# A helical minibinder against a nuclear transport factor 2 family protein

How do you hold on to a surface rich in glycine, alanine and other nonpolar residues, with charged side chains scattered among them? A binder has to cover the nonpolar parts closely without burying a charge that has no partner. That is the problem posed by our site, on a nuclear transport factor 2 family protein from Acidobacteriota.

The target sequence is: MSESDNTKVVESIFANFGRGDVPGVLAALAEDVEWLIPGPSIIPYAGLRRGHEEVAQFFMALGGAVEFEQFEPREFVAQGDTIIVLGFERGRVRATEKVFDNPWAMRFQLRRRRVVSFRSYEDTAAVAAAFSPQ

We start from this 81-residue minibinder: MNREEREEREALARRLEELKEEFRETKEELRRKGKEHIDTSLQEQAIKMAEEMIKNESVSNEKVFNILKLIAYLIEMLRKK

Co-folded model of the target and the binder:
């Protein structure tokens, strides 16, 4: 399994996410994938999810809560079966109308060209503040 | 929206109604098999999202198509239970 092949899988995930093609994203994930978004419960899509159904729930929760004004994967770093992507997003929370800027790193671990583990590292304080009505 | 975009949106709305009927049939099948305990709220949420998106002119037809694709996927997962 080459690092180039794994990078192409991760690139396809971002491309499909960008067009709203959730089944296309799920097709790149192992059936028992671990999918973790950090943050407190005020962020309705935060938490650990396992498998395609729960990841689909994540994408529906995200789309229902946030309107993205920018979403930019910027830098891809590959080592073995791990891909780290550095990027940036600017989102507007629908319920509060507040905007957040969120620099992030996303870690993908792959086996047999499928993502088995995903975890985001991000500015959860900025995102949580945008979800606060205060 | 221009005329072609409106005609496409109407076709997508008809597709949503077909998916809603498929969902109702699948729920009935689960009930006949004694599996009415299976949670269908994910499909219900996706359908509600699609209904809102279809009415919103600022949502592109591509995004409407993709939520319908997700609904079809979720119904198929439900049928496998």
């Amino acid at each position: 399994m080459s690092e180039s092949d794994n990078t192409k899988v991760v690139e396809s995930i971002f491309a499909n996410f960008g067009r709203g093609d959730v089944p296309g994203v799920l097709a790149a994930l192992a059936e028992d994938v671990e999918w973790l978004i950090p943050g407190p419960s005020i962020i309705p899509y935060a938490g650990l999810r396992r498998g395609h159904e729960e990841v689909a729930q994540f994408f529906m929760a995200l789309g229902g809560a946030v309107e993205f004004e920018q979403f930019e994967p910027r830098e891809f770093v590959a080592q073995g079966d791990t891909i780290i992507v550095l990027g940036f997003e600017r989102g507007r929370v629908r319920a509060t109308e507040k905007v957040f800027d969120n620099p992030w790193a996303m870690r993908f671990q792959l086996r047999r060209r499928r993502v088995v583990s995903f975890r985001s590292y991000e500015d959860t304080a900025a995102v949580a503040a945008a979800f606060s009505p205060q | 929206m221009n005329r072609e975009e409106r005609e496409e949106r109407e076709a997508l709305a008809r597709r949503l109604e077909e998916l809603k009927e498929e969902f109702r049939e699948t729920k009935e099948e689960l009930r006949r098999k004694g599996k009415e305990h299976i949670d269908t709220s994910l499909q219900e949420q996706a359908i509600k999202m699609a209904e809102e998106m279809i009415k919103n002119e600022s949502v592109s037809n591509e995004k409407v198509f993709n939520i319908l694709k997700l609904i079809a996927y979720l119904i198929e997962m439900l049928r496998k239970k």

The binder's second and third helices face the target, mainly its stretches G18 to L26 and H52 to G64. Every structure and outcome here is a computational prediction, and none comes from an assay. We compare each variant with the working design, the best so far, and replacements, always in the binder, carry forward only when the variant beats it.

## The third helix and the C-terminal end

We begin with E62→V and K69→P. Binder E62 grazes target R19, while K69 lies against the target's D21 and P23 and forms a salt bridge with D21. Per the model, the pair probably lowers affinity sharply, and the binder cannot be placed reliably. Proline removes the charge and may disrupt the helix, though the valine could share the blame.

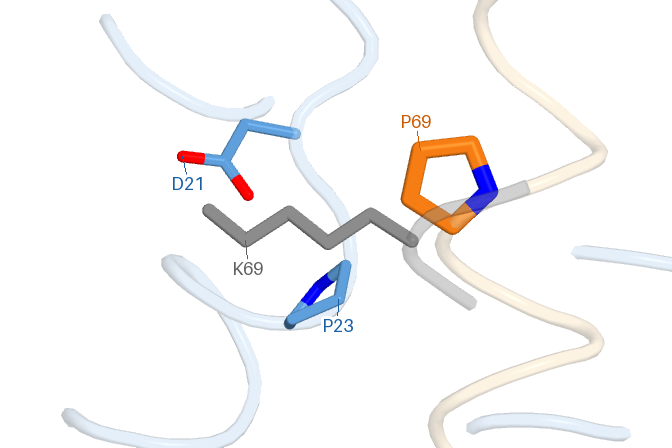
K69→P beside target D21 and P23, with the old side chain gray, the new one orange and target residues blue. The close-ups each come from a single predicted structure, whose polar contacts are dashed; only those that persist from model to model count as bonds in the text.

Next come Q45→I, E62→K and Y73→D. Q45 brushes target M60 and E62 brushes R19, while Y73 covers target P23 and L26 and hydrogen-bonds to H52. Their effect on target binding: a probable severe impairment, again without a trustworthy arrangement. Putting a carboxylate where a ring covered nonpolar residues is a plausible cause, but we cannot separate the replacements.

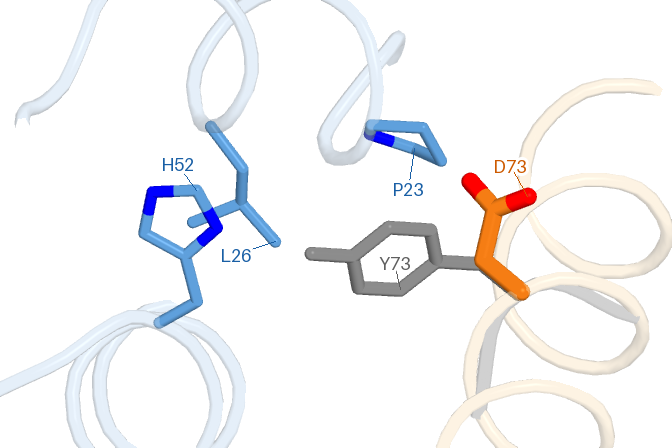
Y73→D near target P23, L26 and H52, with the variant overlaid on the earlier design's pose.

Now take K63→M and L70→F. K63 just reaches target G18, and L70 rests on target V22, P23 and M60. The pair appears beneficial to predicted binding, and this becomes the working design. M63 lies against target R19 and G20, F70 adds A56 to the leucine's partners, and binder A46 meets M60. Both new side chains plausibly cover more surface, so the credit stays shared.

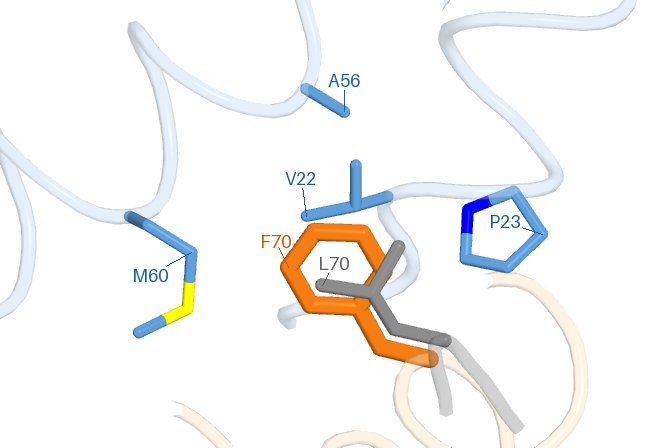
L70→F with target V22, P23, A56 and M60.

We turn to E62→Q and M77→K. E62 now leans on target R19, and M77 on target E53. Computed affinity, with the working design as reference, decreases steeply. Neither new residue keeps a stable contact. You might expect lysine to pair with E53, but it does not, and neutralizing E62 may also remove an attraction to R19.

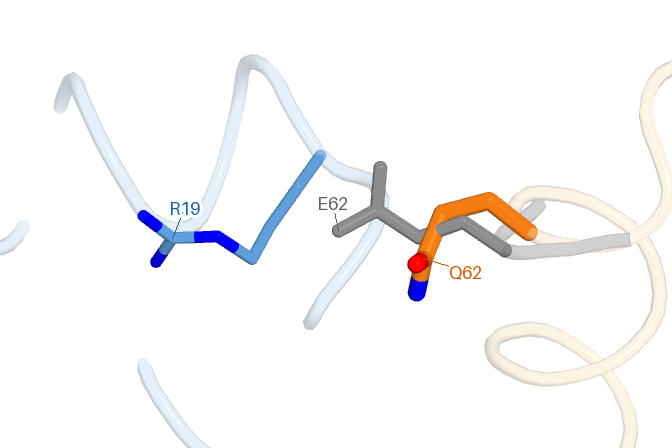
E62→Q beside target R19.

The next variant combines L74→I and K81→R. L74 skims target A56, and the terminal K81 makes a salt bridge with target E53. In our computational screen, these replacements are predicted to weaken binding. Yet I74 still skims A56 and R81 keeps the bridge, so the contacts leave the decline unexplained.

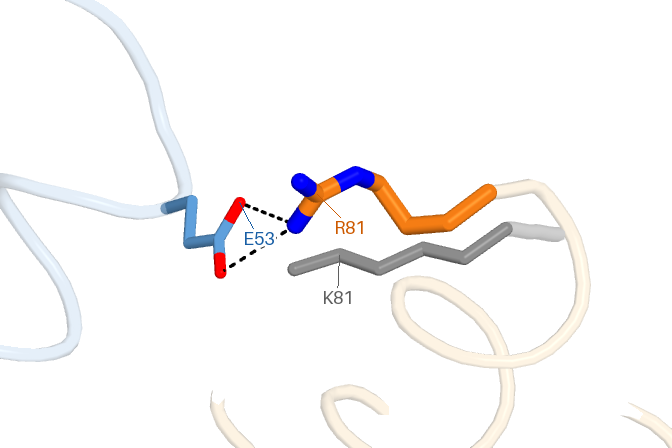
K81→R beside target E53.

M77→F exchanges the flexible side chain lying on target E53 for a ring. In summary, it is predicted to be a neutral change, so methionine stays. F77 keeps E53 and reaches target H52 as well. There seems to be room here, but an added contact need not add predicted affinity.

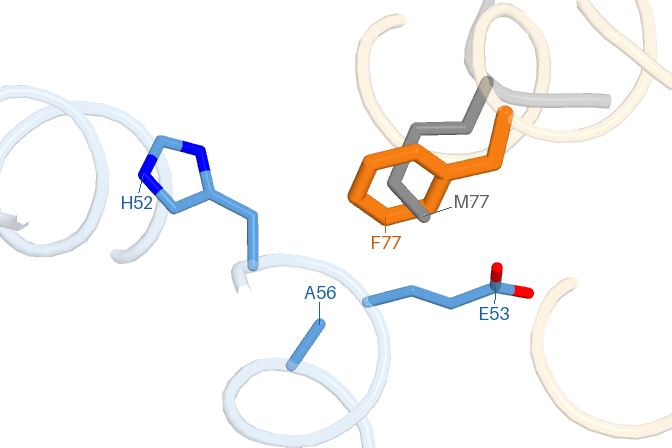
M77→F with target H52, E53 and A56.

## The surface around target M60

I67→Q alters a binder residue that has no persistent contact with the target. Per the model, it probably boosts affinity, and we carry it forward. Q67 only grazes target M60, which hardly explains the gain. Perhaps a polar side chain suits a partly exposed position better than isoleucine does.

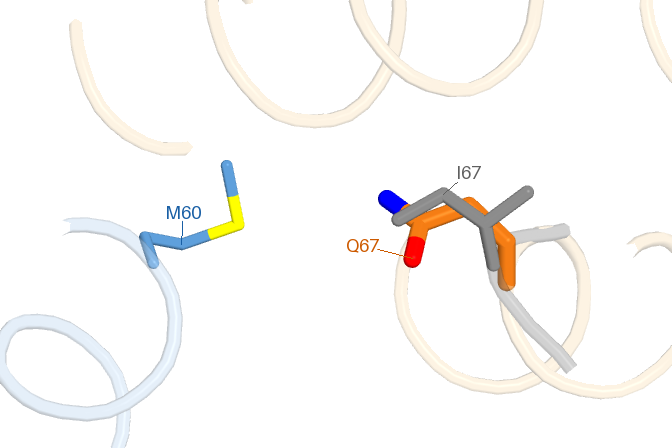
I67→Q near target M60.

Now we make Q43→Y, M49→Q and L74→V together. Q43 has no regular partner on the target, M49 lightly touches target M60, G63 and G64, and L74 skims A56. For binding to the target, this is a probable improvement, and all three join the working design.

Y43 and V74 both settle against M60, and Q49 against G63. Binder L42 gains target A61 and F70 gains F59, while M63 leaves G20 and K69 loses its close packing with D21, though not the salt bridge. I read this as a snugger fit around M60, without assigning it to any one replacement.

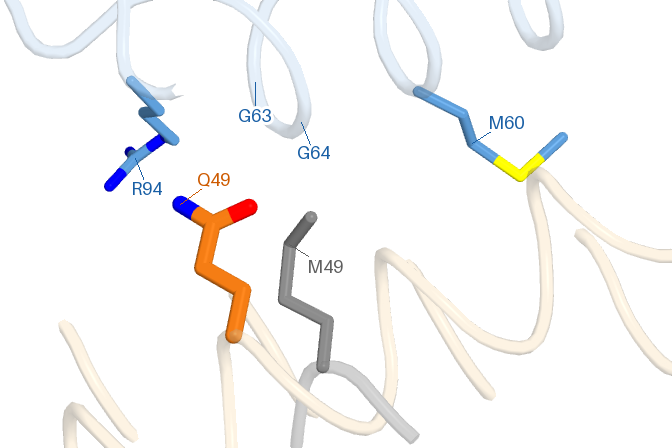
M49→Q with target M60, G63, G64 and R94.

F70→W enlarges the ring that sits among target V22, P23, A56, F59 and M60. It appears detrimental to predicted binding. W70 touches the same residues, and binder M77 even picks up A56, so no lost partner accounts for the result. The indole may simply fit this space less comfortably.

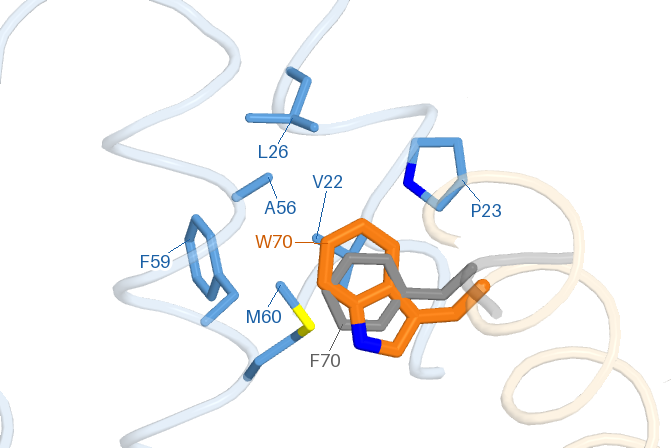
F70→W among target V22, P23, L26, A56, F59 and M60.

On the second helix, we try L42→F and Q45→F. L42 lies across target Q57, M60 and A61, and Q45 brushes G64. Modelled affinity falls far below that of the working design. F45 makes firmer contact with G64, but F42 keeps only M60 and A61. The rings may be too bulky for this stretch of target helix, though either could be responsible.

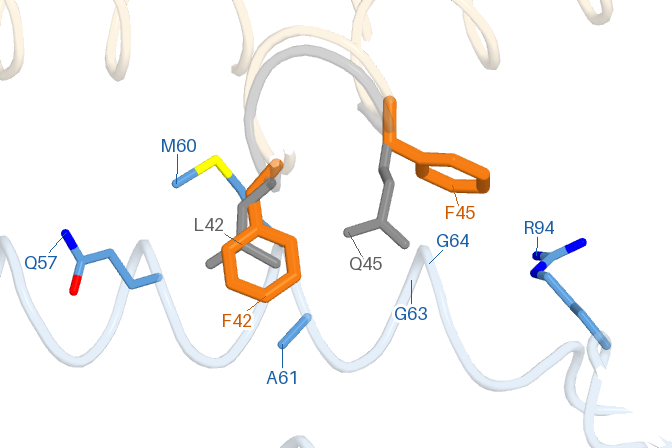
L42→F and Q45→F with target Q57, M60, A61, G63, G64 and R94.

Consider Q45→P with F70→Y. Q45 is at the edge, just meeting target G64, while F70 is surrounded by V22, P23, A56, F59 and M60. Our screen predicts that the pair weakens binding greatly.

Y70 stays against V22 and M60 and hydrogen-bonds to the backbone of A56 and M60, but loses P23 and F59. Binder Y43 gains a hydrogen bond to target Q57, and K69 closes on D21. However, P45 has no lasting contact, and L42 lets go of Q57, M60 and A61. Proline may distort the second helix, or the hydroxyl may shift the ring; either way, the new hydrogen bonds do not seem to compensate.

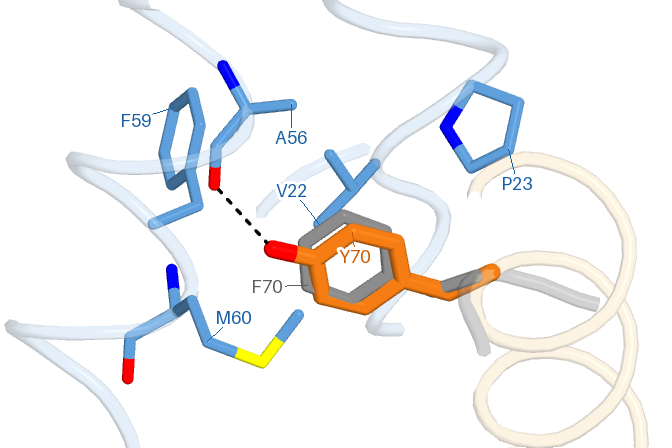
F70→Y with target V22, P23, A56, F59 and M60.

F70→V, on its own, puts a small branched side chain into that same group of nonpolar target residues. The predicted verdict is a major setback. V70 retains V22 and M60 but gives up P23, A56 and F59. Binder Y73 slips from P23 toward A56, and Y43 hydrogen-bonds to Q57. Valine is probably too short to fill the space.

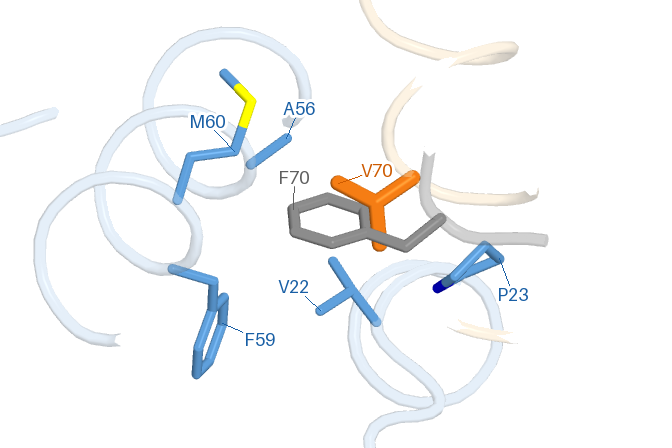
F70→V with target V22, P23, A56, F59 and M60.

Next we combine K55→A, F70→L and V74→L. K55 stays clear of the target, F70 spans the patch from target V22 to M60, and V74 rests on M60. Per the model, these replacements probably reduce affinity a great deal.

A55 remains out of contact, L70 misses A56 and F59, and L74 only grazes E53 and A56. Binder L42 and Y43 turn toward target E53, leaving A61 and M60 respectively, while M63 loses R19 and Q49 hydrogen-bonds to the M60 backbone. Restoring the original leucines seems to reseat the whole binder, suggesting that F70 and V74 may work together.

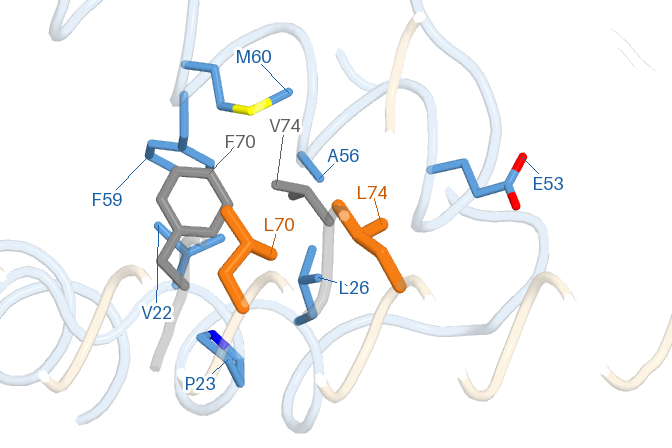
F70→L and V74→L with target V22, P23, L26, E53, A56, F59 and M60.

## The flanks of the interface

L42→D and K69→T alter opposite sides of the site. L42 covers target Q57, M60 and A61, and K69 bridges to target D21 while resting on P23. The result on the target is a probable impairment. D42 loses Q57, T69 loses the bridge and only brushes P23, and Y73 leaves P23. Binder Q45, Q49 and M77 gain contacts with target G64, G63 and A56, respectively. These apparently cannot offset the missing ion pair, the charge beside M60, or both.

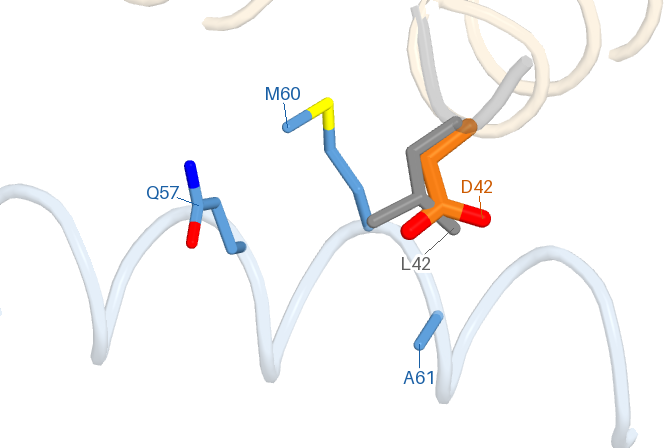
L42→D with target Q57, M60 and A61.

Then come L42→Y, N66→P and K69→M. L42 and K69 hold the contacts we just saw, while N66 hydrogen-bonds to the backbone of target R19 and lies against G20 and D21. The combination appears highly detrimental to modelled binding, and no dependable complex emerges. Proline could break the helix, methionine cannot form the salt bridge, and tyrosine adds bulk; any of these might contribute.

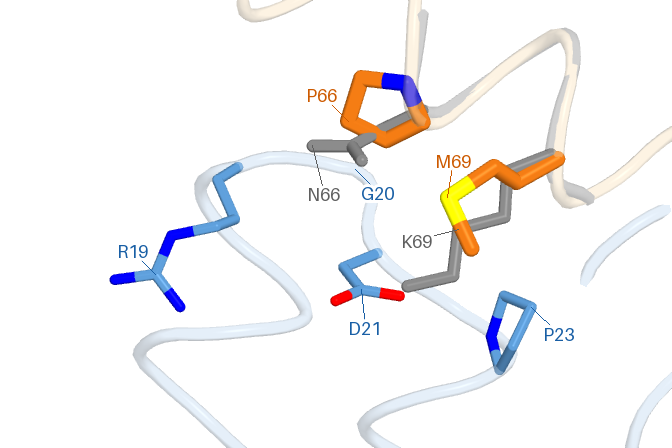
N66→P and K69→M near target R19, G20, D21 and P23, with the variant overlaid on the earlier design's pose.

With M63→K and M77→L, we replace methionines that rest on target R19 and E53, respectively. Expected affinity is about maintained, so the working design stands. K63 only skims G18 and R19, while L77 keeps E53. Both positions seem tolerant, which hints that F70 supplied more of the gain when it arrived with M63.

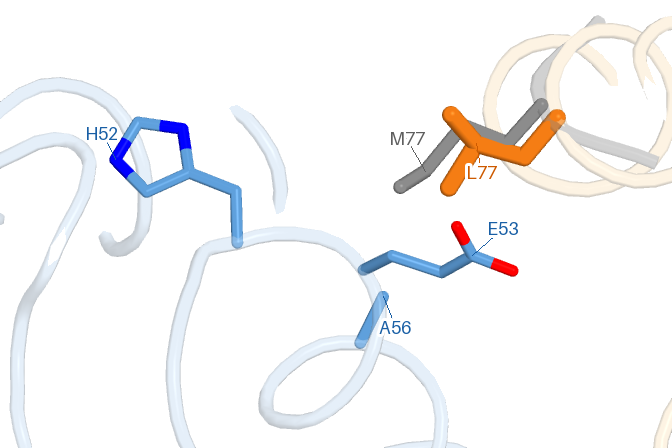
M77→L with target H52, E53 and A56.

Now take N66→Y and K81→H. N66 holds the target's R19 backbone and touches G20 and D21, and K81 pairs with target E53. The screen predicts essentially unchanged binding, and we keep neither. Y66 lies over R19, G20 and D21 without the hydrogen bond, H81 touches and hydrogen-bonds to E53, and Q45 settles on G64. The new contacts may roughly replace the old.

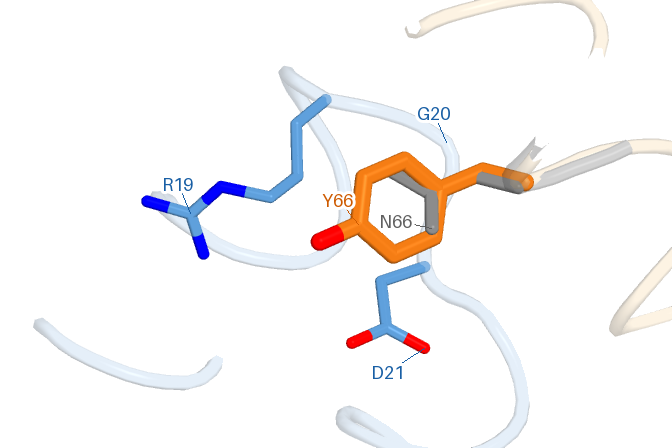
N66→Y with target R19, G20 and D21.

L42→W puts an indole where leucine spans target Q57, M60 and A61. In summary, the prediction is a large setback. W42 keeps M60 and A61 but loses Q57, as phenylalanine and aspartate did, while M77 gains A56. This single replacement suggests that leucine's shape matters here, beyond being hydrophobic.

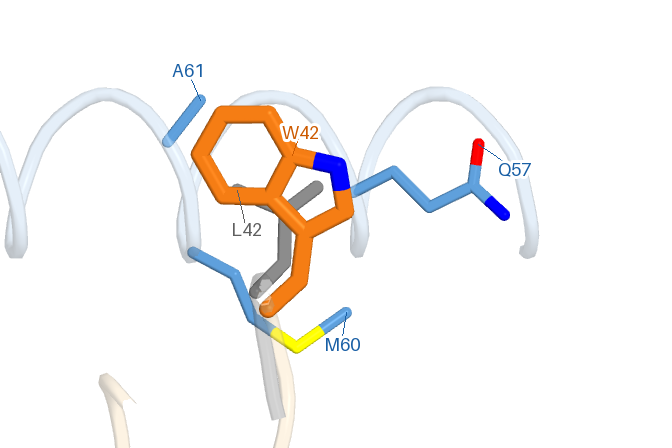
L42→W with target Q57, M60 and A61.

## What this target asks of a binder

The best design carries Q43→Y, M49→Q, K63→M, I67→Q, L70→F and L74→V. It is predicted to bind far better than the start, with a confidently modelled interface.

Its sequence is: MNREEREEREALARRLEELKEEFRETKEELRRKGKEHIDTSLYEQAIKQAEEMIKNESVSNEMVFNQLKFIAYVIEMLRKK

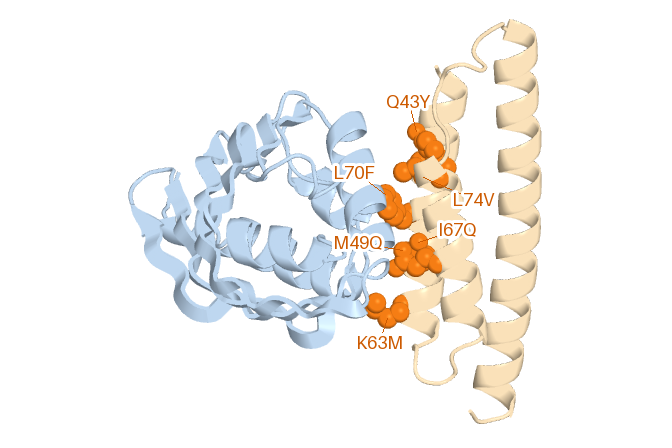
The final complex, with the target pale blue, the binder pale orange and side chains that differ from the start as orange spheres.

The predictions favor a closely fitted nonpolar center. Binder position 70 does best with phenylalanine, reaching target V22, P23, A56, F59 and M60; valine seems too small and tryptophan too large. Leucine at 42, together with Y43, A46 and V74, surrounds target M60, while Y73 covers P23 and L26.

Around that center, the predictions favor keeping K69 paired with target D21, although that bridge is never tested alone, and glutamine over isoleucine at 67. Positions 63, 66 and 81 seem more flexible, and 77 accepts methionine, leucine or phenylalanine. The models argue against large rings at 42 and, less directly, against prolines in the contacting helices or charges in place of L42, Y73 or M77. Above all, they favor preserving the fit around target P23 and M60 over collecting extra contacts elsewhere.